# Fitting a nanobody to primosomal replication protein N

The target is primosomal replication protein N from Gammaproteobacteria, which helps restart stalled DNA replication. The binding site combines a short helix, the loop after it and a neighbouring strand.

Target sequence: MIVSQENCLVLIGEVVRTPKQSTSPAGISHSQFSIDHKSIQNEAGMNRQAFVRIQVVATGDLSHLTRELIAGNVVKVTGFINRHESRNGNPLLALHAQQIEMIN

Starting nanobody: EVQLLESGGGLVQPGGSLRLSCAASGFTKLLSRDSWVRQAPGKGPEWVSAIRLSGGYTDYADSVKGRFTISRDNSKNTLYLQMNSLRAEDTAVYYCAKAVYTSNGKKEYRGQGTLVTVSS

In silico complex, binder last:
């Protein structure tokens, strides 16, 4: 039984390098790139620096537009997280983009 | 919802110049491709020019290459078309168009258009 379908991550970050094109075994076009997020968050009444690099995956028509991103672009990515299998078979987390906004 | 408003059309003599503007409002920061399309009286729509998100690549219909220049000012959410060496054949209503892309596909928007008349 599926109780909830909620899986939403919104993250602003800087594109690390030009996204790379790939094609899944099912023939679906993908674009992959990483973003660096830095922020200050309140946790238990204290300021904590948050720094995370996460892989973003875009598919289909959206993937074609993301290939124009370059290092230093700042984007807001809204999407869901899912595992992504590495070459070693170990699961990695990826942010599957549902929409991408240019911040700067 | 994206809204587009064209301006800058008018009457001009052959050989003259005009600069069209397209102001975008609403959710304008989503990844998109921007373009100009024109429609002459009694004819179907004709693609004129498009610009990539990054601004580094532009494309033009053969009929306008070398005479028209597309550009974009992202700080103003405004698309431009500089039209030089105008000819009578360029007479048309000019529309800006925005194709916004998400994981669910493409959604297209078009303004109401601005009339360009090239006549002696």
């Amino acid at each position: 039984m599926i109780v909830s379908q909620e899986n939403c991550l919104v993250l602003i970050g800087e594109v690390v390098r030009t996204p790379k094109q790939s094609t899944s075994p099912a023939g679906i076009s993908h674009s992959q790139f990483s973003i660096d997020h830095k922020s200050i968050q309140n946790e238990a009444g204290m300021n904590r620096q948050a720094f995370v690099r996460i892989q973003v995956v875009a598919t289909g028509d959206l993937s074609h537009l993301t290939r124009e991103l370059i290092a230093g672009n700042v984007v807001k990515v809204t999407g869901f997280i899912n595992r992504h299998e590495s070459r070693n078979g170990n699961p990695l987390l990826a942010l599957h983009a549902q929409q991408i906004e240019m911040i700067n | 919802e994206v809204q587009l408003l064209e301006s800058g059309g008018g009457l001009v003599q052959p050989g003259g110049s005009l600069r069209l503007s397209c102001a975008a409002s609403g959710f304008t920061k989503l990844l998109s491709r921007d373009s100009w399309v024109r429609q002459a009286p009694g004819k179907g729509p004709e693609w004129v020019s498009a610009i990539r998100l990054s601004g580094g690549y532009t494309d033009y219909a053969d009929s306008v290459k070398g005479r028209f220049t597309i550009s974009r000012d992202n700080s103003k959410n405004t698309l431009y078309l500089q039209m030089n060496s105008l000819r009578a054949e360029d007479t048309a209503v000019y529309y800006c168009a925005k194709a916004v892309y998400t994981s669910n596909g493409k959604k297209e928007y078009r303004g109401q258009g601005t009339l360009v008349t090239v006549s002696s």

Residues are numbered sequentially along each chain, without an antibody numbering scheme. However plausible, all structures and binding effects here are computed, not measured.

In the starting model, the binder's K29 and L31 in CDR1 and S103 in CDR3 form backbone hydrogen bonds with the target strand at M102, I100 and Q98, respectively. Binder Y101 rests against the helix, while binder R33 and R52 form salt bridges with target E68 in the loop. Each mutant is made from the best design so far, called the parent, and compared with it.

## 1. R33Y and Y101N

Would the R33Y, Y101N mutant be preferred over the parent? No, the parent is predicted to bind better. Binder R33 pairs with target E68, and binder Y101 covers target D61, L62 and L65. The edits remove a positive charge and a broad aromatic surface together. Either loss could explain why the mutant cannot be placed reliably on the target.

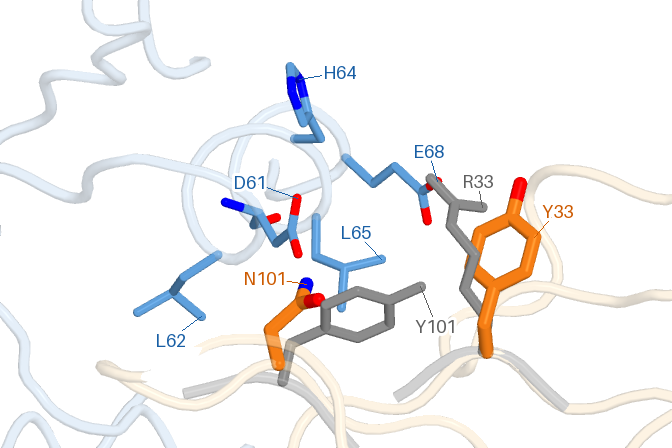
Y101N and R33Y laid onto the parent's pose, with old side chains gray, new ones orange, and target D61, L62, L65 and E68 blue. Dashes in these pictures mark polar contacts in a single prediction; the text goes by what most predictions agree on, which may be fewer bonds.

## 2. L30Y and R52T

What do L30Y and R52T do to target engagement? They are predicted to weaken it. Binder L30 lies against target Q99 and E101, where tyrosine may be too bulky. In CDR2, threonine has neither the reach nor the charge to replace R52's salt bridge with target E68. No dependable complex emerges to separate these explanations.

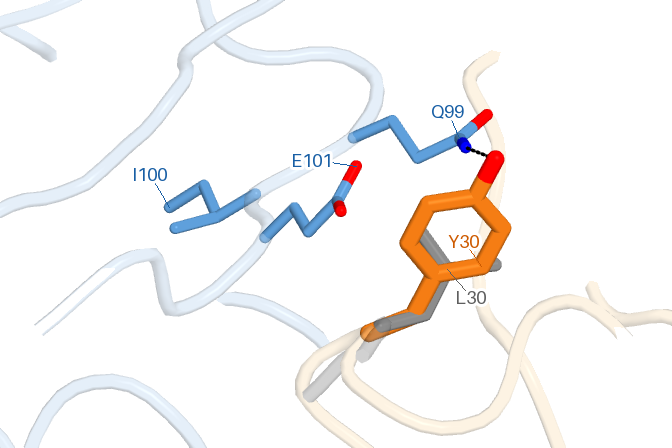
L30Y beside target Q99, I100 and E101.

## 3. K29N and S32P

Is the K29N, S32P mutant a downgrade? Yes, a predicted downgrade, with an uncertain binding position. Binder K29 bonds to target M102 through its backbone, which asparagine could also do in principle. Binder S32 only grazes target L65, but proline restricts the backbone and might distort the stretch of CDR1 that meets the strand.

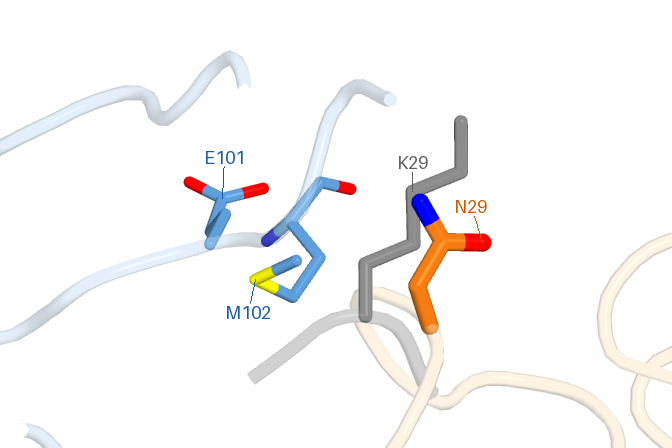
K29N laid onto the parent's pose, near target E101 and M102.

## 4. K29D and Y101M

Would K29D with Y101M improve on the parent? No, the prediction favors the parent and leaves the mutant's placement unresolved. Aspartate reverses the charge at binder position 29, near the target's acidic E101, which may repel it. Methionine keeps binder position 101 hydrophobic but offers the helix a flexible chain in place of a flat ring.

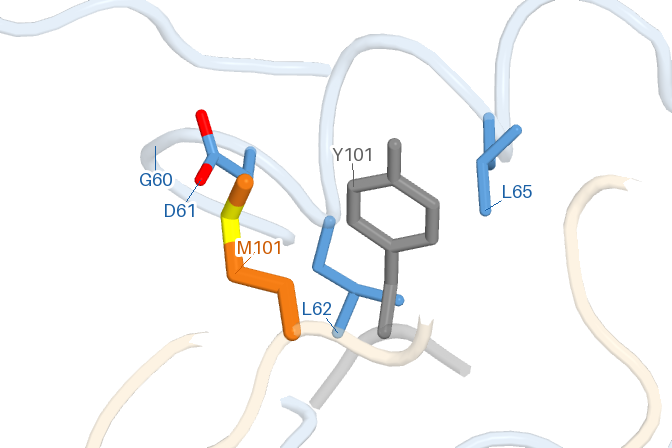
Y101M laid onto the parent's pose, near target D61, L62 and L65.

## 5. L53Q, Y101L and S103G

What follows from combining L53Q, Y101L and S103G? Weaker engagement is expected. In the parent, binder L53 touches target M102, Y101 meets the helix, and S103 sits against target Q98. The edits make the first more polar, the second smaller and the third more flexible. Without a trustworthy model of the complex, none can be singled out.

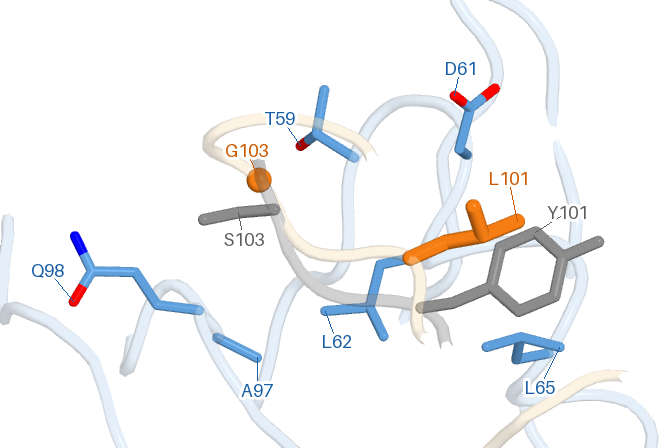
Y101L and S103G with target D61, L62, L65, A97 and Q98.

## 6. T102E

Should T102E count as a step down? Yes, it is computed to be one. Binder T102 only brushes target L62, Q98 and Q99, so lost contacts hardly explain why the mutant has no clear placement. Glutamate may bring an unwelcome charge to an already acidic site, or alter the shape of CDR3.

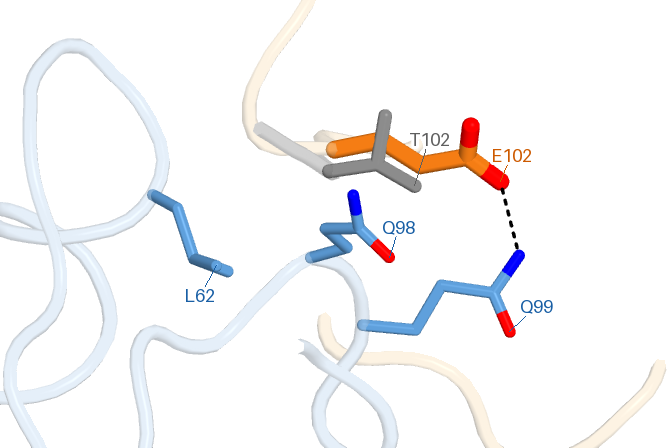
T102E beside target L62, Q98 and Q99.

## 7. S32D and Y101H

Does the S32D, Y101H mutant outdo the parent? No, the parent is predicted to bind better. Both binder positions lie by target L65, with S32 just touching it and Y101 packed against it. The mutant's own contacts are uncertain, but a charged aspartate and a smaller, more polar ring are plausibly poor partners for leucine.

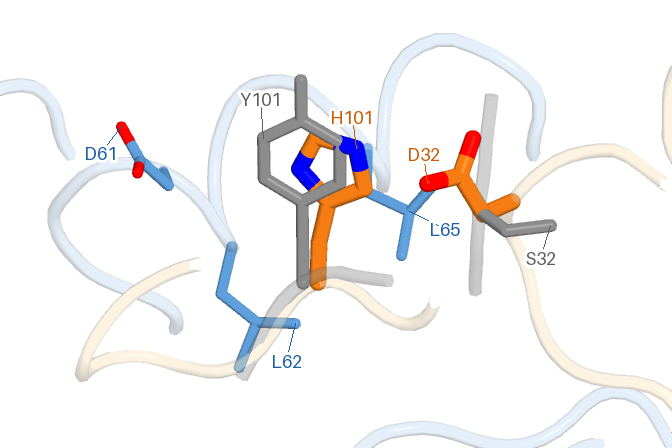
Y101H and S32D with target D61, L62 and L65.

## 8. L30V and Y101F

How do L30V and Y101F affect engagement? The prediction is weaker engagement, with no settled arrangement. Valine shortens the binder's reach toward target Q99 and E101. Phenylalanine keeps the ring that meets target D61, L62 and L65 in the parent, but drops its hydroxyl. Both edits are conservative, and either could be responsible.

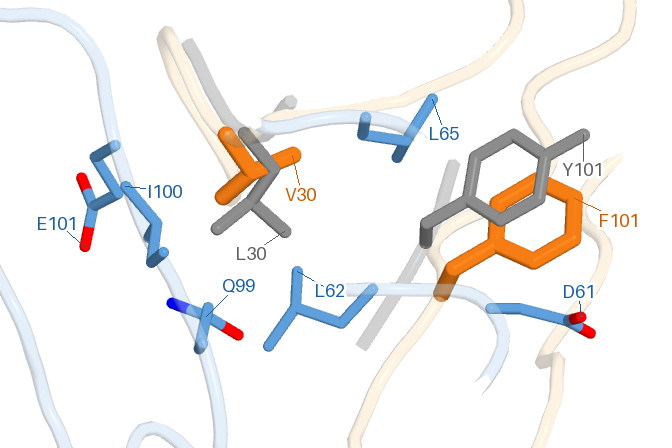
Y101F and L30V with target D61, L62, L65, Q99, I100 and E101.

## 9. R33T

Is R33T a downgrade from the parent? Yes, in the modelling it is. A short, neutral threonine cannot reproduce the salt bridge from binder R33 to target E68, and the mutant finds no convincing position. Since the edit stands alone, it suggests that this charge pair helps hold the starting interface together.

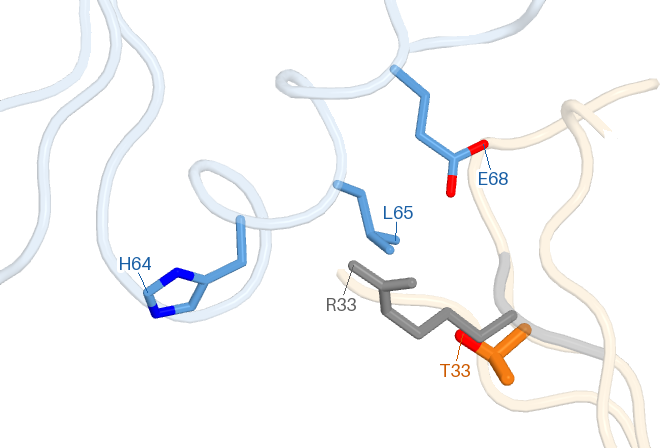
R33T near target H64, L65 and E68.

## 10. R52K, S54T and Y101N

Would R52K, S54T and Y101N together be preferable? No, the parent is expected to bind better. Lysine keeps the charge that binder R52 offers target E68 but has fewer ways to hydrogen-bond. Threonine adds bulk where binder S54 skims E68, and asparagine removes the ring from the helix contact. The mutant's geometry is too uncertain to apportion the loss.

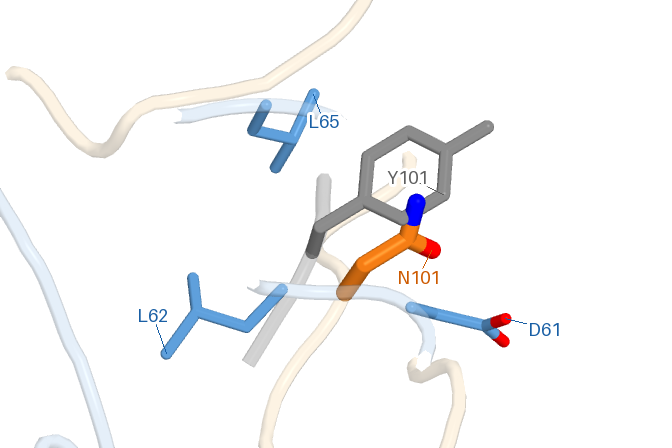
Y101N beside target D61, L62 and L65.

## 11. Y101K and S103L

What is the consequence of Y101K with S103L? Engagement is predicted to fall, and no reliable complex results. Lysine would put a charge by target L62 and L65, where the parent has an aromatic ring. Leucine may crowd the close approach that lets binder S103 bond to the backbone of target Q98.

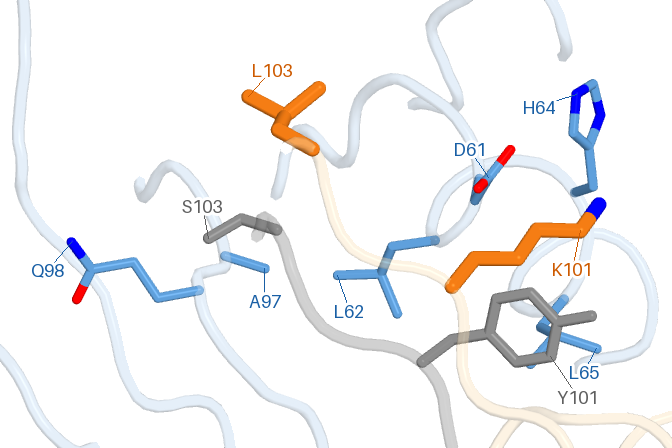
Y101K and S103L laid onto the parent's pose, near target D61, L62, L65 and Q98.

## 12. T102R

Should T102R be considered a downgrade? No, it is essentially a lateral move in predicted binding. Where binder T102 makes only glancing contact, arginine forms a hydrogen bond with target Q99. The cost of ordering a long side chain may offset that gain. The position tolerates arginine better than glutamate, but the edit is not kept, and the starting design remains the parent.

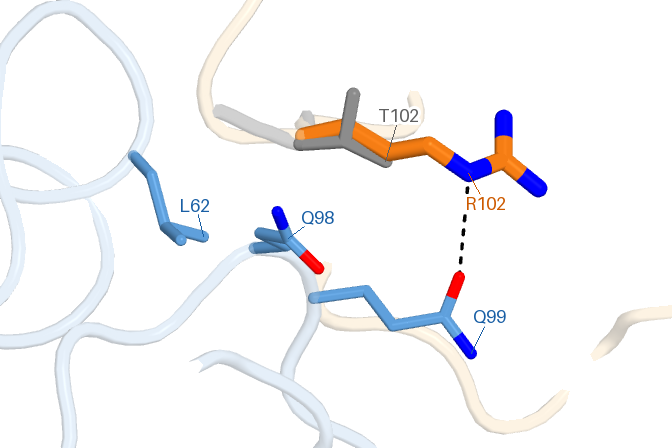
T102R beside target L62, Q98 and Q99.

## 13. L31M, S54P and Y57N

Would the L31M, S54P, Y57N mutant be preferred? Yes, it is predicted to bind better. Like the leucine it replaces, binder M31 touches target L65 and I100 and bonds to the I100 backbone. It gives up target M102 but reaches L62, T66 and L69.

In CDR2, where S54 scarcely met target E68, P54 nestles against E68, L69 and M102. Binder N57 hydrogen-bonds to E68, whereas Y57 had no lasting contact. Binder T28 and K29 also gain packing against target E101 and M102, respectively. Fuller coverage of the nonpolar patch plausibly helps, though no edit can take sole credit. All three carry forward.

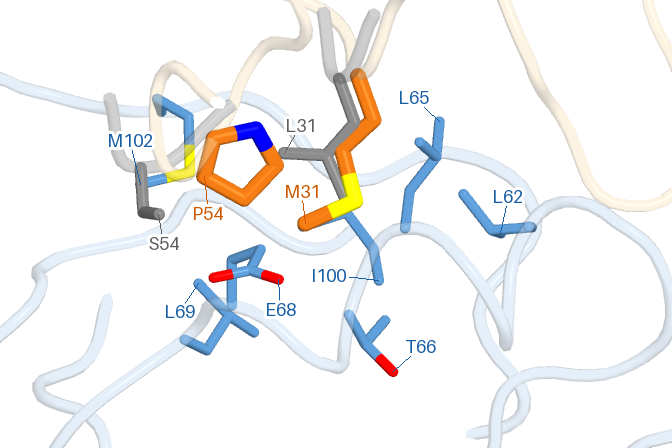
L31M and S54P with target L62, L65, T66, E68, L69, I100 and M102.

## 14. S103F

What does S103F do to engagement? It is predicted to weaken it greatly. Binder S103 sits against target Q98, joined backbone to backbone. The mutant cannot be positioned with confidence, which suggests that a phenyl ring does not fit this close approach. The parent keeps its serine.

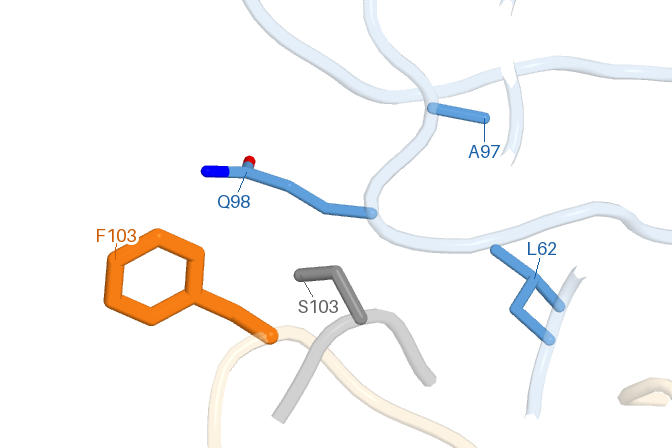
S103F near target L62, A97 and Q98.

## 15. M31L and N104S

Is M31L with N104S a downgrade? No, it is a predicted upgrade, and becomes the parent. The restored binder L31 trades target L69 for M102, while keeping L62, L65, T66, I100 and the backbone bond. Neither asparagine nor serine at binder position 104 contacts the target steadily, so any effect there is probably indirect.

Elsewhere, binder R52 no longer lies close to the like-charged target R67, which may relieve repulsion. The two edits cannot be separated, but methionine is evidently not required for broad packing at position 31.

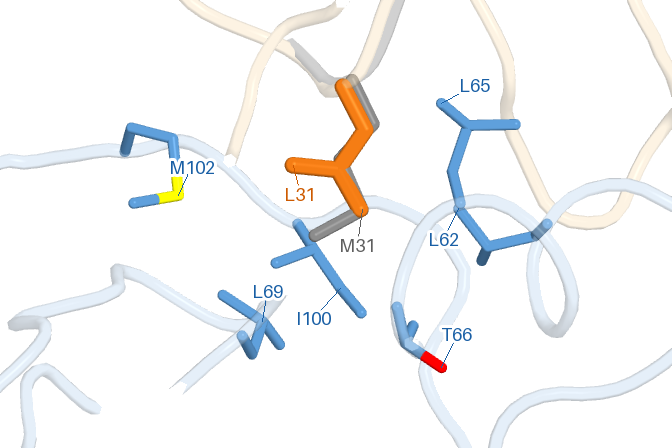
M31L among target L62, L65, T66, L69, I100 and M102.

## 16. K29G and N57Y

Would K29G with N57Y be the better choice? No, the parent is predicted to bind far better. Binder G29 retains the backbone bond to target M102 but loses lysine's packing there, and may loosen CDR1. Binder Y57 still touches target E68 but lacks asparagine's hydrogen bond. Either change, or both, could account for the large drop.

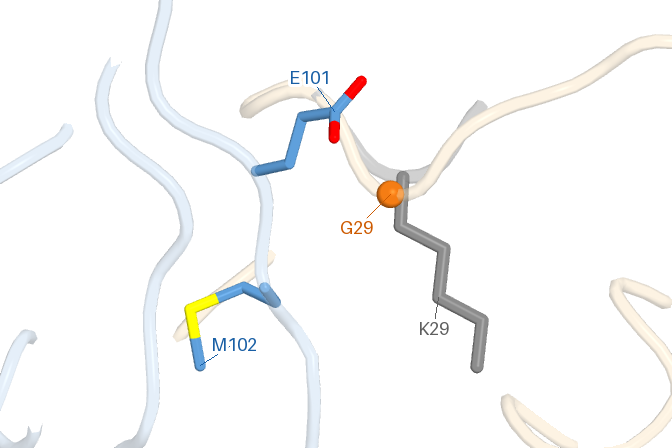
K29G beside target E101 and M102.

## 17. T28K

How does T28K change engagement? It is computed to strengthen it, and the edit is kept. Both threonine and lysine at binder position 28 lie against target E101, so the contacts alone do not explain the gain. Attraction between lysine and the acidic glutamate is a reasonable inference, although no salt bridge appears.

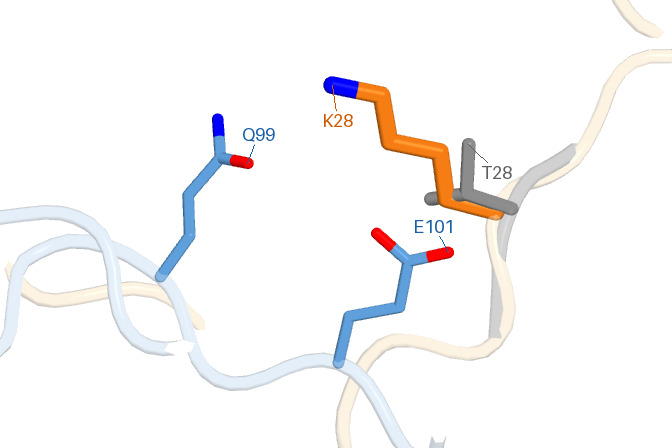
T28K near target Q99 and E101.

## 18. Y101V

Should Y101V be regarded as a downgrade? Yes, a large predicted downgrade. Binder V101 touches the same target residues as tyrosine, D61, L62 and L65, and binder G56 even gains a backbone hydrogen bond to target E68. Those contacts do not explain the loss. The small, branched valine probably covers the helix much less fully than the ring does.

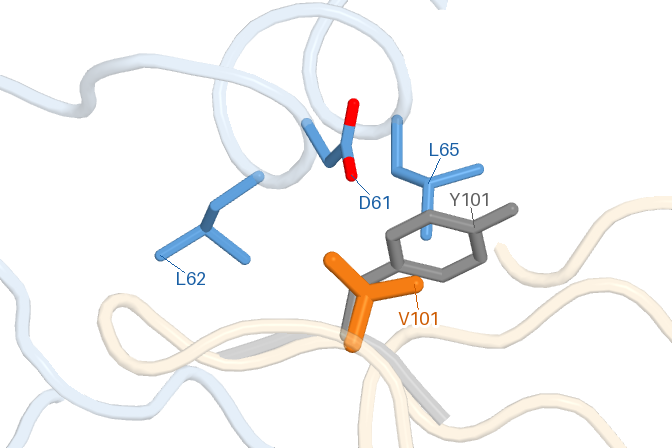
Y101V beside target D61, L62 and L65.

## What this target wants from a binder

The best design is mutant 17, which differs from the start by T28K, S54P, Y57N and N104S. It is predicted to bind far better than the starting nanobody, with moderate confidence in the modelled interface.

Final sequence: EVQLLESGGGLVQPGGSLRLSCAASGFKKLLSRDSWVRQAPGKGPEWVSAIRLPGGNTDYADSVKGRFTISRDNSKNTLYLQMNSLRAEDTAVYYCAKAVYTSSGKKEYRGQGTLVTVSS

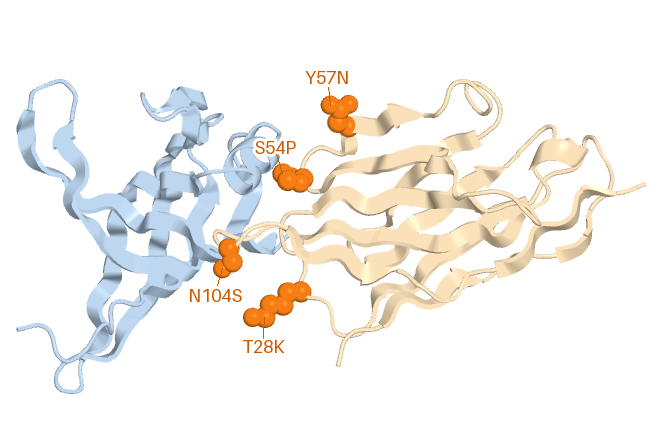
The whole final complex, with the target pale blue, the binder pale orange and side chains that differ from the start shown as orange spheres.

Along the target strand, the predictions favor backbone hydrogen bonds from binder positions 29, 31 and 103, with a small serine at 103. Binder K28 and L30 sit against target E101, where lysine at 28 is preferred to threonine. Over the helix, the predictions favor tyrosine at 101 and a hydrophobic residue at 31, whose leucine spans helix and strand.

Around target L69 and M102, the favored design offers the nonpolar L53 and P54, though proline was never tested alone. Polar contacts with target E68 are less settled. Binder R33 appears important early and N57 accompanies a later gain, yet neither the salt bridges nor the N57 hydrogen bond features in the final interface, where binder R52 rests on target L65.

The predictions argue against shrinking binder Y101 to valine, adding bulk at 103 or placing glutamate at 102. More tentatively, since these edits came with others, they also discourage replacing K29 or L30.